Engineer: How does a binder cover exposed tyrosine and proline rings while also satisfying the charged and polar groups around them? That is the problem at this site on an integrase zinc-binding domain-containing protein.

The target sequence is: MEKSMEDSFREELLVKREADKHDKSVLLTKTEYCSLLEELKGAGSAKSETPRQYYILGRYEILQCGDVEKLIRKRNTNDDEPIYFTHIDDMFDIVKRGHISTGHGGRDRMKQFFKKYANVTRDAVELYKSLCVEC

The starting design, a helical minibinder of 90 residues, is: MSERERERLRRVIRVVFRYMDEEEFERLMELLRSGDRSELMEYLEKLWDSNEDFREEMRELFKGMDREEVLRRLVEYLIELYKLDREEEQ

Structure prediction before any mutation:
């Protein structure tokens, strides 16, 4: 059985995540992403906030996009442009879109595309490029 | 503590936490647990000295206060947060 490019990408990201505490805090699993969303909803309704709740409310925000809830970096005002968090299950598609949208562009064009994401790392982009046969 | 004071504490503490990753947050919690004010101050001094965005937000929240006064107030807010959390566990 041959692994798809996406499966290889996900496996390598999971390896990186487990190898480094910093990567573990940045590279969210889908389960962790969804748990943060639920934690934020609970924290927003609490009468008394724990230090953990203060932490997540200062760092994250829920953005309602139609019927979908998205995790973004906490903004100072609602007029600030959102900076989105993603998770490992979606990261392949996001990096692929950035790669295609810039016409397999250089590092600067791809970097600009990924500015709207808090946790799409250079290492994830380089990993995608290393697996991409057209590069 | 009044509701207005609690709301002020929430605003200040949320800004402090915005500039920490989870590892830094856990370290701060350890310092609060130990009760060592000097280590708390040193930790906050490093954050202030290393992060311009943090300084700008703190200056807006504490208009008219210098660095030392702001940091002393932050230590007091963090300790108050920790005390409130412990009181609820009882």
């Amino acid at each position: 059985m041959e692994k798809s490019m996406e499966d290889s990408f996900r496996e390598e990201l999971l390896v990186k995540r487990e190898a480094d505490k910093h990567d573990k805090s940045v590279l969210l699993t889908k389960t962790e992403y969804c748990s943060l969303l639920e934690e934020l909803k609970g924290a927003g309704s609490a009468k008394s906030e724990t230090p953990r709740q203060y932490y997540i409310l200062g760092r994250y925000e829920i953005l309602q996009c139609g019927d979908v809830e998205k995790l973004i970096r906490k903004r100072n005002t609602n007029d600030d442009e959102p900076i989105y968090f993603t998770h490992i299950d979606d990261m392949f598609d996001i990096v692929k879109r950035g790669h295609i949208s810039t016409g397999h562009g250089g590092r600067d064009r791809m970097k600009q595309f990924f500015k709207k994401y808090a946790n799409v790392t250079r290492d994830a982009v380089e990993l995608y490029k290393s697996l991409c046969v057209e590069c | 503590m009044s509701e207005r004071e609690r709301e002020r504490l929430r605003r200040v503490i949320r800004v402090v936490f915005r500039y920490m990753d989870e590892e830094e947050f856990e370290r701060l919690m350890e310092l609060l647990r130990s009760g060592d004010r000097s280590e708390l101050m040193e930790y906050l001094e490093k954050l202030w000295d290393s992060n311009e965005d943090f300084r700008e937000e703190m200056r807006e929240l504490f208009k008219g206060m210098d660095r030392e006064e702001v940091l002393r107030r932050l230590v007091e807010y963090l300790i108050e947060l920790y005390k409130l959390d412990r009181e609820e566990e009882q």

Analyst: All structures and outcomes here are computed predictions, not measurements. At the start, binder helices 1, 2 and 5 gather around the target's Pro51, Tyr54 and Tyr55, with salt bridges to its Glu49 and Arg52. Each candidate is one change to the incumbent, the best design so far.

Engineer: Would changing binder arginine 14 to lysine let it outcompete the starting design?

Analyst: Plausibly not; they look evenly matched. On helix 1, the arginine pairs with target Glu49 and lies against Leu57 and Gly58. Lysine loses the salt bridge, keeps the other contacts and adds target Tyr54, so this ion pair seems dispensable.

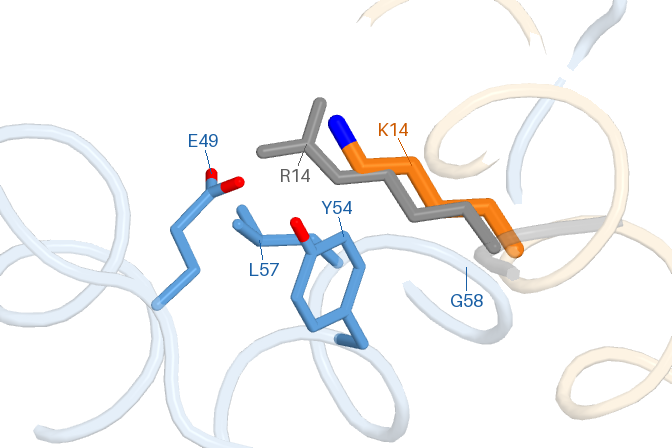
Arginine 14 to lysine, with the old side chain gray, the new one orange, and target Glu49, Tyr54, Leu57 and Gly58 blue. Here and below, any dashes link polar atoms that lie close in one sampled model; the discussion ignores those that don't recur across predictions.

Engineer: How should arginine 18 to glycine rank against the incumbent?

Analyst: Below it, by prediction. The arginine reaches from helix 1 to hydrogen-bond with target Asn76, and with glycine the binder has no reliable placement. Both the missing side chain and a more flexible helix could contribute.

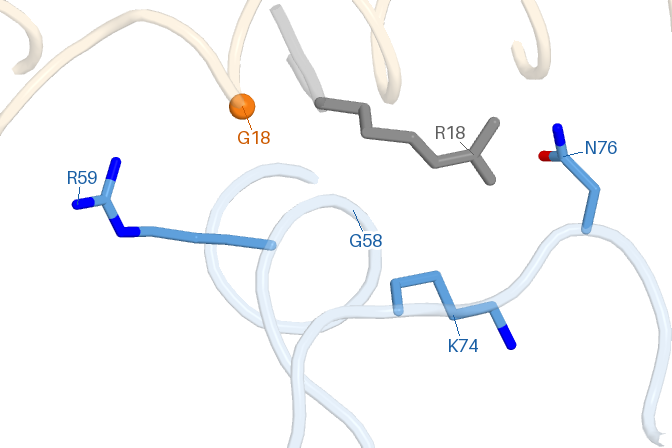
Arginine 18 to glycine, beside target Gly58, Arg59, Lys74 and Asn76.

Engineer: Suppose we change glutamate 60 to lysine. Is the binder poorer?

Analyst: No, it is predicted to be about as good. Neither residue at this helix 4 position keeps in touch with the target, which probably explains why reversing the charge matters little.

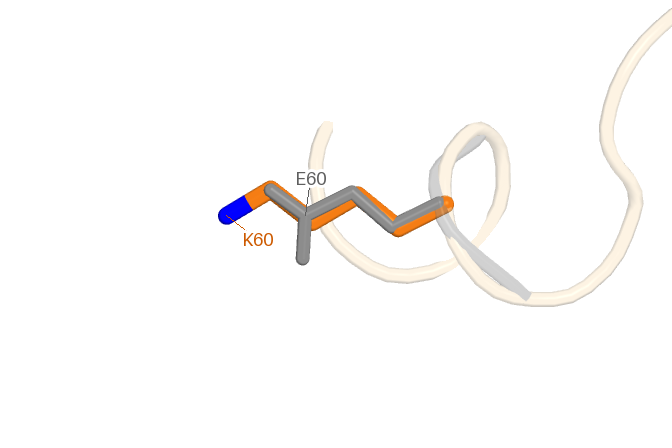
Glutamate 60 to lysine, with the old binder laid onto the new pose and no target residue near enough to draw.

Engineer: Which binds more strongly, arginine 10 to leucine or the incumbent?

Analyst: Neither; the predictions look equivalent. Leucine keeps this helix 1 position against target Tyr54 but gives up the salt bridge to Glu49. Covering the ring with hydrocarbon may be enough here.

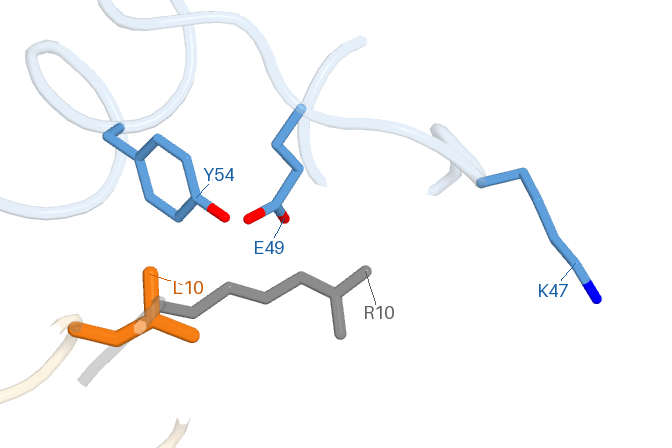
Arginine 10 to leucine, near target Lys47, Glu49 and Tyr54.

Engineer: Would leucine 81 to lysine strengthen the grip?

Analyst: No, the predicted grip weakens. Leucine on helix 5 rests against target Pro51 and Tyr54, while the lysine candidate cannot be placed with confidence. Taking a charge out of water to sit against those rings is probably costly.

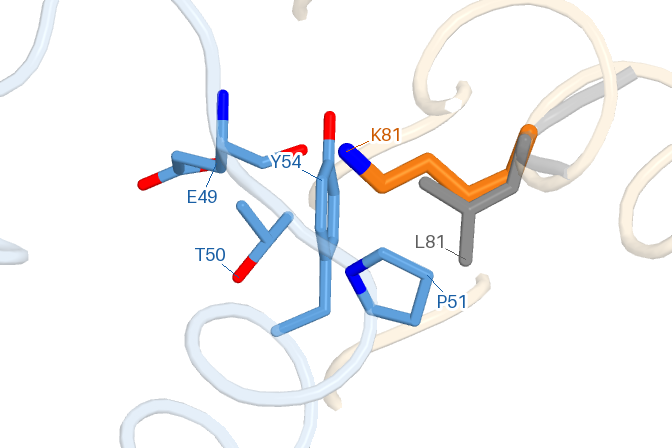
Leucine 81 to lysine, laid onto the earlier pose by target Glu49, Thr50, Pro51 and Tyr54.

Engineer: Would phenylalanine 17 to leucine outcompete the incumbent?

Analyst: No, it would be expected to lose. The phenylalanine on helix 1 meets target Tyr54 and Tyr55, and with leucine the binding arrangement becomes uncertain. Hydrophobicity alone seems insufficient; the tyrosines may need a broad, flat partner.

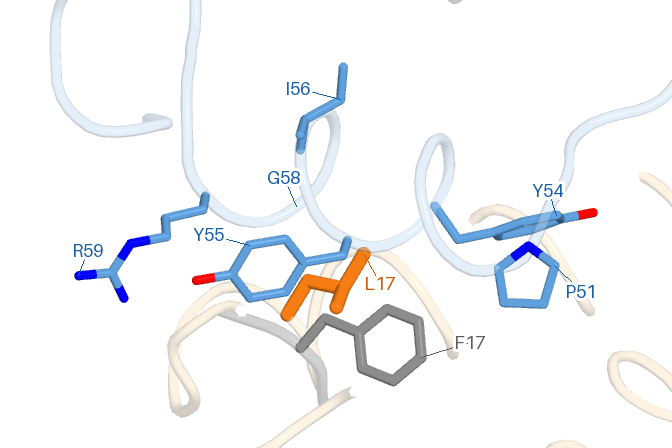
Phenylalanine 17 to leucine, laid onto the earlier pose among target residues including Tyr54 and Tyr55.

Engineer: Where does arginine 18 to glutamate rank?

Analyst: Below the incumbent in predicted binding. Arginine's hydrogen bond to target Asn76 gives way to a complex with no dependable geometry. Glutamate suits helices, so flexibility alone is an unlikely explanation at this position; reach, charge or hydrogen-bond donation may matter.

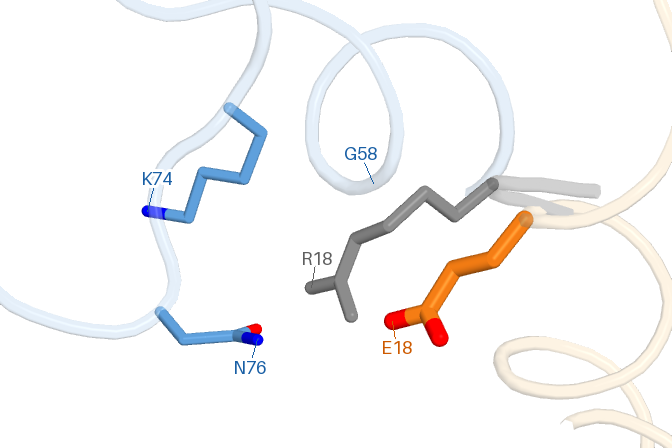
Arginine 18 to glutamate, with target Gly58, Lys74 and Asn76.

Engineer: Suppose the change is arginine 18 to proline. Does that make a poorer binder?

Analyst: Yes, a poorer one as modelled, again without a trustworthy pose. Proline may distort helix 1, but the shared feature of all three replacements is the loss of the arginine that reaches target Asn76.

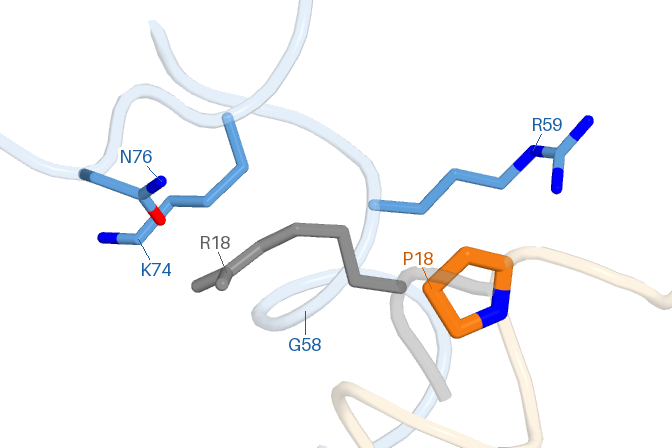
Arginine 18 to proline, with target Gly58, Arg59, Lys74 and Asn76.

Engineer: Rank glutamate 57 to asparagine against the incumbent. Which binds more strongly?

Analyst: The candidate is predicted to be stronger. The glutamate on helix 4 only grazes target Asn76, whereas asparagine hydrogen-bonds to it. A shorter, neutral amide can both donate and accept, which plausibly suits the amide opposite. This becomes the incumbent.

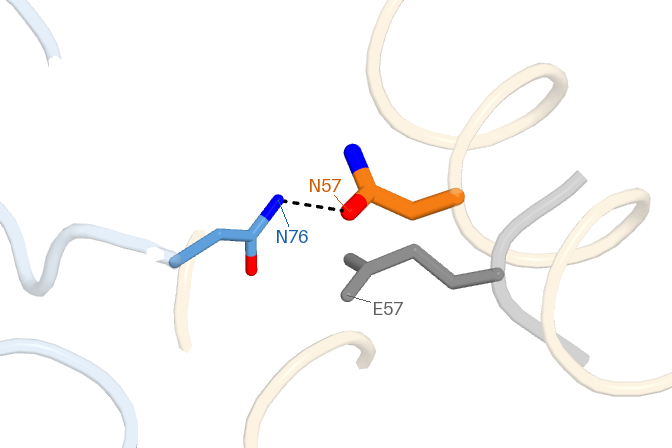
Glutamate 57 to asparagine, beside target Asn76.

Engineer: Would methionine 20 to isoleucine tighten its hold?

Analyst: No, predicted binding stays roughly where it is. Both residues, in the loop between helices 1 and 2, hydrogen-bond through their backbone to target Tyr55 and Arg59. A similarly sized hydrophobic side chain apparently preserves that geometry. Methionine stays.

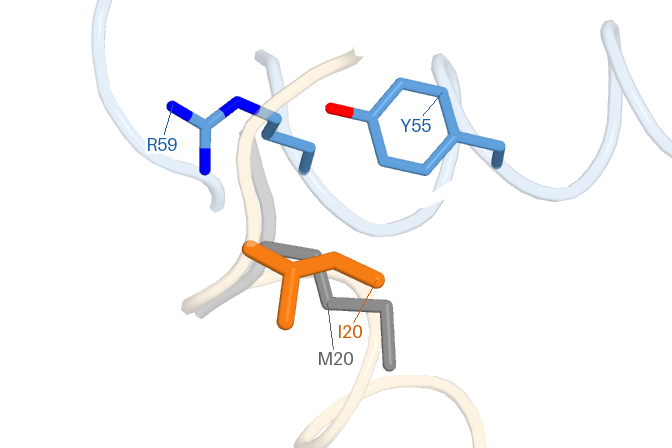
Methionine 20 to isoleucine, with target Tyr55 and Arg59.

Engineer: Would glutamate 23 to aspartate outcompete the incumbent?

Analyst: Yes, by a wide predicted margin. On helix 2, glutamate touches target Lys21 and bonds to the backbone of His22. Aspartate nestles against target Lys21, His22 and Ser25, hydrogen-bonding to the histidine and serine.

Nearby, binder Asp21 trades its bond to target Ser25 for contact with His22 and a salt bridge to Arg59, while binder Arg14 gains contact with target Lys74. The shorter side chain seems to let the whole polar patch fit better. The change is carried forward.

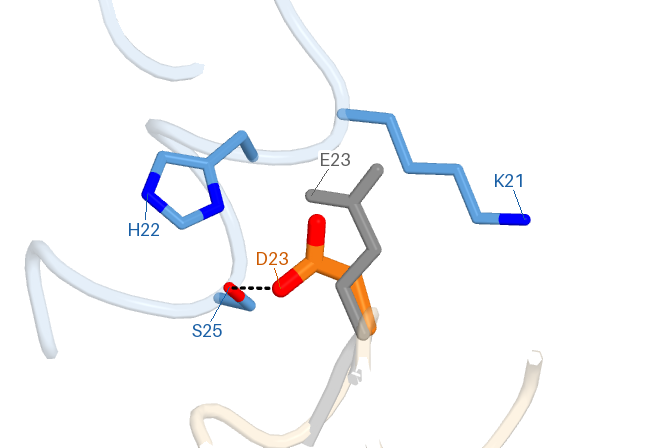
Glutamate 23 to aspartate, with target Lys21, His22 and Ser25.

Engineer: How should aspartate 85 to tyrosine rank?

Analyst: Level with the incumbent, as computed. Aspartate on helix 5 touches target Pro51; tyrosine touches Thr50 as well, and binder Arg18 gains contact with target Lys74. The extra contact brings no evident benefit, so aspartate stays.

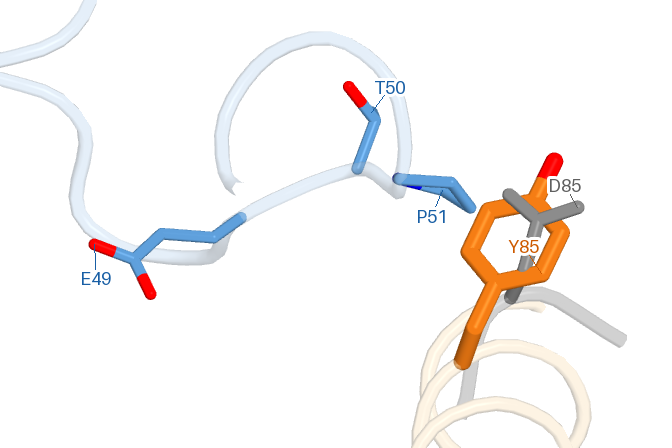
Aspartate 85 to tyrosine, near target Glu49, Thr50 and Pro51.

Engineer: Suppose we change glutamate 88 to arginine. Does binding suffer?

Analyst: No, it is predicted to improve. In the incumbent, this helix 5 glutamate sits near the like charge of target Glu49. Arginine lies against target Thr50 without forming a salt bridge, so relief of repulsion and the new packing are the likely reasons. Arg88 joins Asn57 and Asp23 in the incumbent.

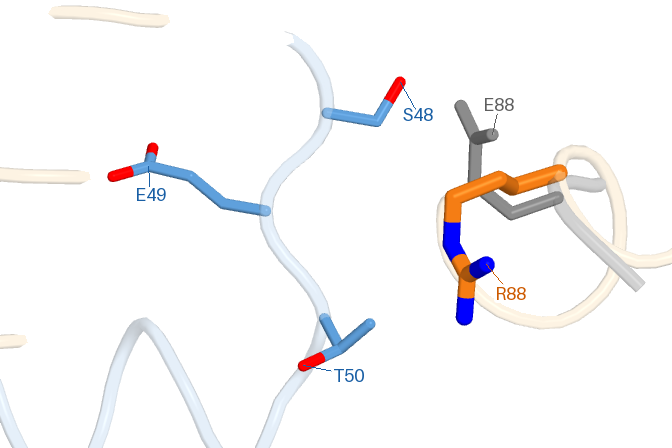
Glutamate 88 to arginine, near target Ser48, Glu49 and Thr50.

Engineer: Between glutamate 24 to serine and the incumbent, which binds more strongly?

Analyst: The incumbent, by far, in the prediction. This helix 2 glutamate only brushes target His22, and serine makes no lasting contact. However, binder Asp21 loses target His22 and its salt bridge to Arg59, and binder Glu22 stops packing against target Tyr55. The glutamate may help position its neighbours, perhaps by favoring the helix more than serine does.

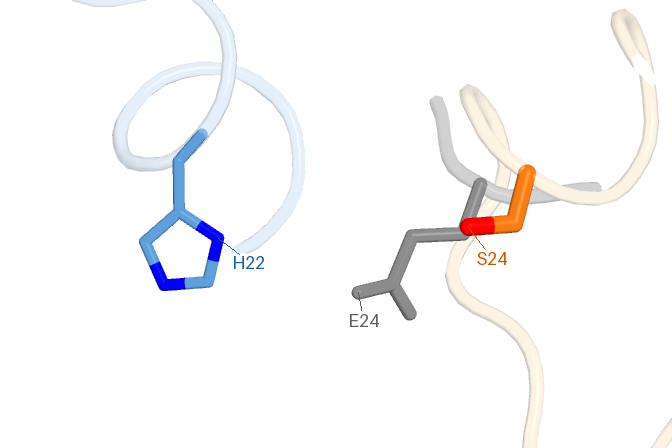
Glutamate 24 to serine, beside target His22.

Engineer: Would methionine 20 to serine strengthen the grip?

Analyst: No, it greatly weakens the modelled grip. The backbone keeps its bond to target Arg59 but loses the one to Tyr55. Binder Arg18 shifts from target Arg73 and Lys74 toward Gly58, and binder Tyr19 also leaves Arg73. Since isoleucine is tolerated, the loop may need hydrophobic bulk to hold its shape.

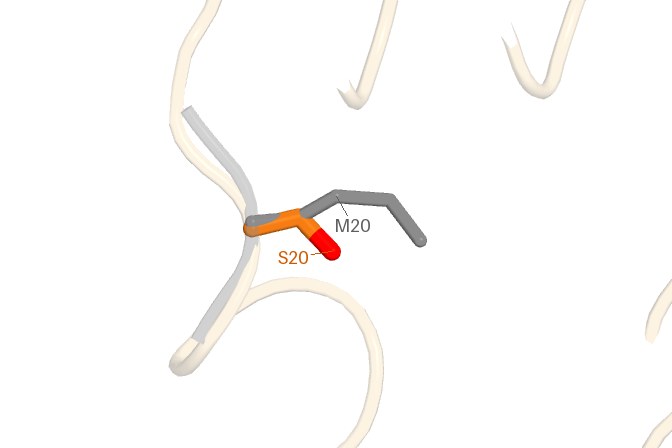
Methionine 20 to serine, with the old binder laid onto the new pose and no target residue near enough to draw.

Engineer: Would phenylalanine 25 to arginine outcompete the incumbent?

Analyst: No, it is expected to lose heavily. From helix 2, the ring lies against target Pro51, Arg52 and Tyr55; with arginine, no convincing pose emerges. The change probably spoils nonpolar packing while bringing positive charge close to target Arg52.

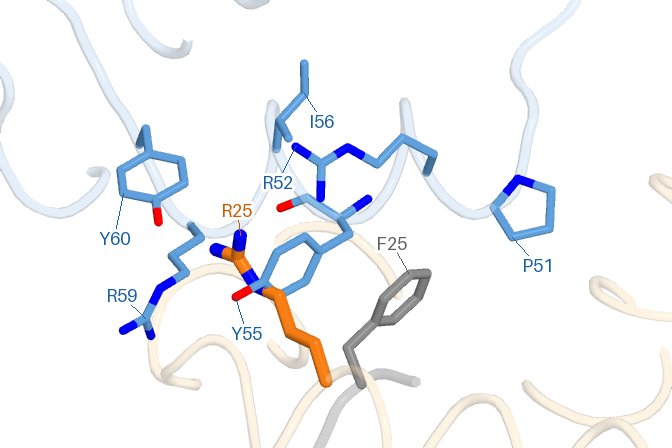
Phenylalanine 25 to arginine, laid onto the earlier pose among target residues including Pro51, Arg52 and Tyr55.

Engineer: Where should aspartate 23 to asparagine rank?

Analyst: Far below the incumbent in predicted binding. Asparagine holds none of aspartate's contacts with target Lys21, His22 and Ser25. Binder Asp21 also loses target His22, and binder Arg18 and Tyr19 lose target Arg73. The two side chains are nearly the same size, so the charged carboxylate appears to matter as well as length.

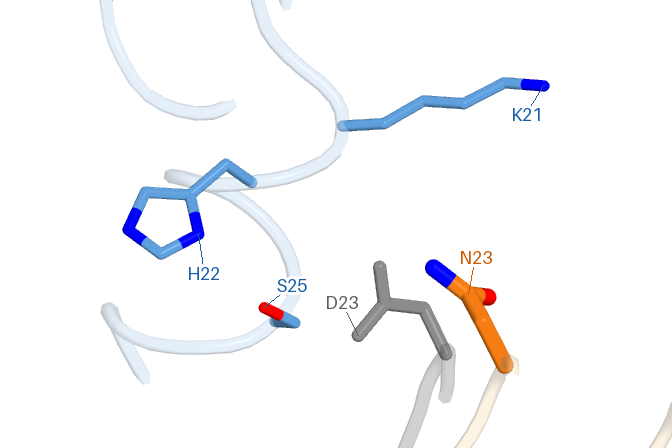
Aspartate 23 to asparagine, with target Lys21, His22 and Ser25.

Engineer: Suppose we change arginine 6 to glutamate. Is that a poorer binder?

Analyst: Yes, it is predicted to be poorer. The helix 1 arginine just skims target Tyr54, and glutamate has no stable contact. Binder Arg10 loses its packing and salt bridge with target Glu49, and binder Phe25 loses target Arg52. New contacts, from binder Arg18 to target Gly58 and Arg59 and from binder Glu24 to target His22, apparently don't compensate. The effect seems indirect, and its cause is unclear.

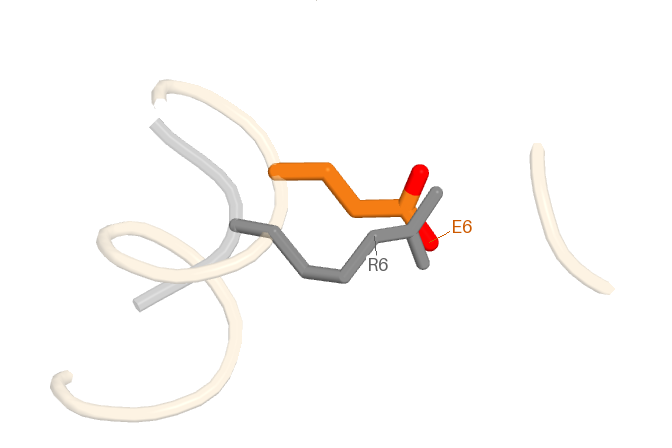
Arginine 6 to glutamate, with the old binder laid onto the new pose and no target residue near enough to draw.

Engineer: Rank methionine 20 to tyrosine against the incumbent. Which is stronger?

Analyst: The incumbent is predicted to bind far more strongly. Methionine's backbone bonds to target Tyr55 and Arg59, whereas the tyrosine candidate has no well-defined placement. With isoleucine tolerated and serine disfavored, the loop seems to need a medium-sized nonpolar residue, and tyrosine may be too bulky.

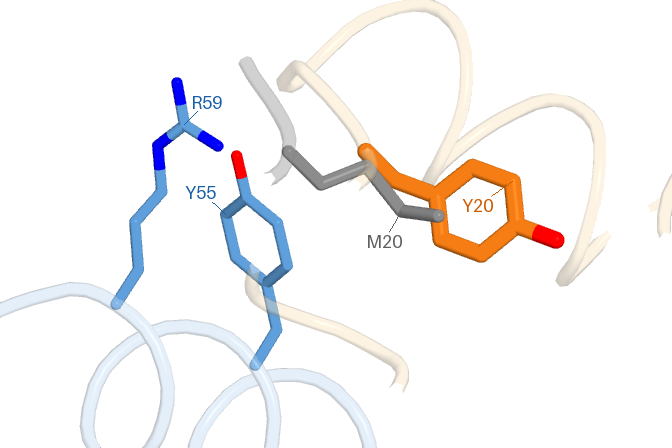
Methionine 20 to tyrosine, with target Tyr55 and Arg59.

Engineer: Which design comes out best overall?

Analyst: The one combining glutamate 57 to asparagine, glutamate 23 to aspartate and glutamate 88 to arginine. It ranks far above the start, with a confidently predicted interface.

Its sequence is: MSERERERLRRVIRVVFRYMDEDEFERLMELLRSGDRSELMEYLEKLWDSNEDFRENMRELFKGMDREEVLRRLVEYLIELYKLDREREQ

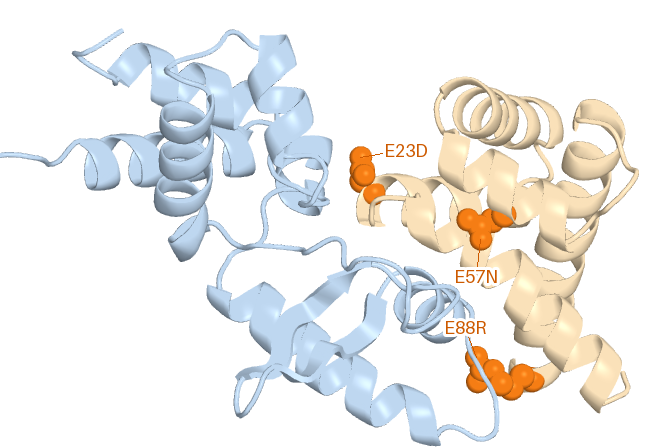
The final complex, with the target pale blue, the binder pale orange and side chains that differ from the start as orange spheres.

Engineer: So what does this target want from a binder?

Analyst: The predictions favor a nonpolar centre, with binder Phe17, Phe25 and Leu81 covering target Pro51, Tyr54 and Tyr55. Around it they favor closely fitted polar groups: a short carboxylate at binder position 23 for target His22 and Ser25, binder Arg18 and Asn57 for target Asn76, and arginine over glutamate at binder position 88, near target Glu49. Methionine or isoleucine at binder position 20 preserves the backbone bonds to target Tyr55 and Arg59.

On the binder, they argue against putting positive charge in the centre, shrinking Phe17, replacing Arg18, neutralizing Asp23, or placing a small polar or large aromatic residue at position 20. They also favor keeping its Arg6 and Glu24, which hardly touch the target but seem to support residues that do.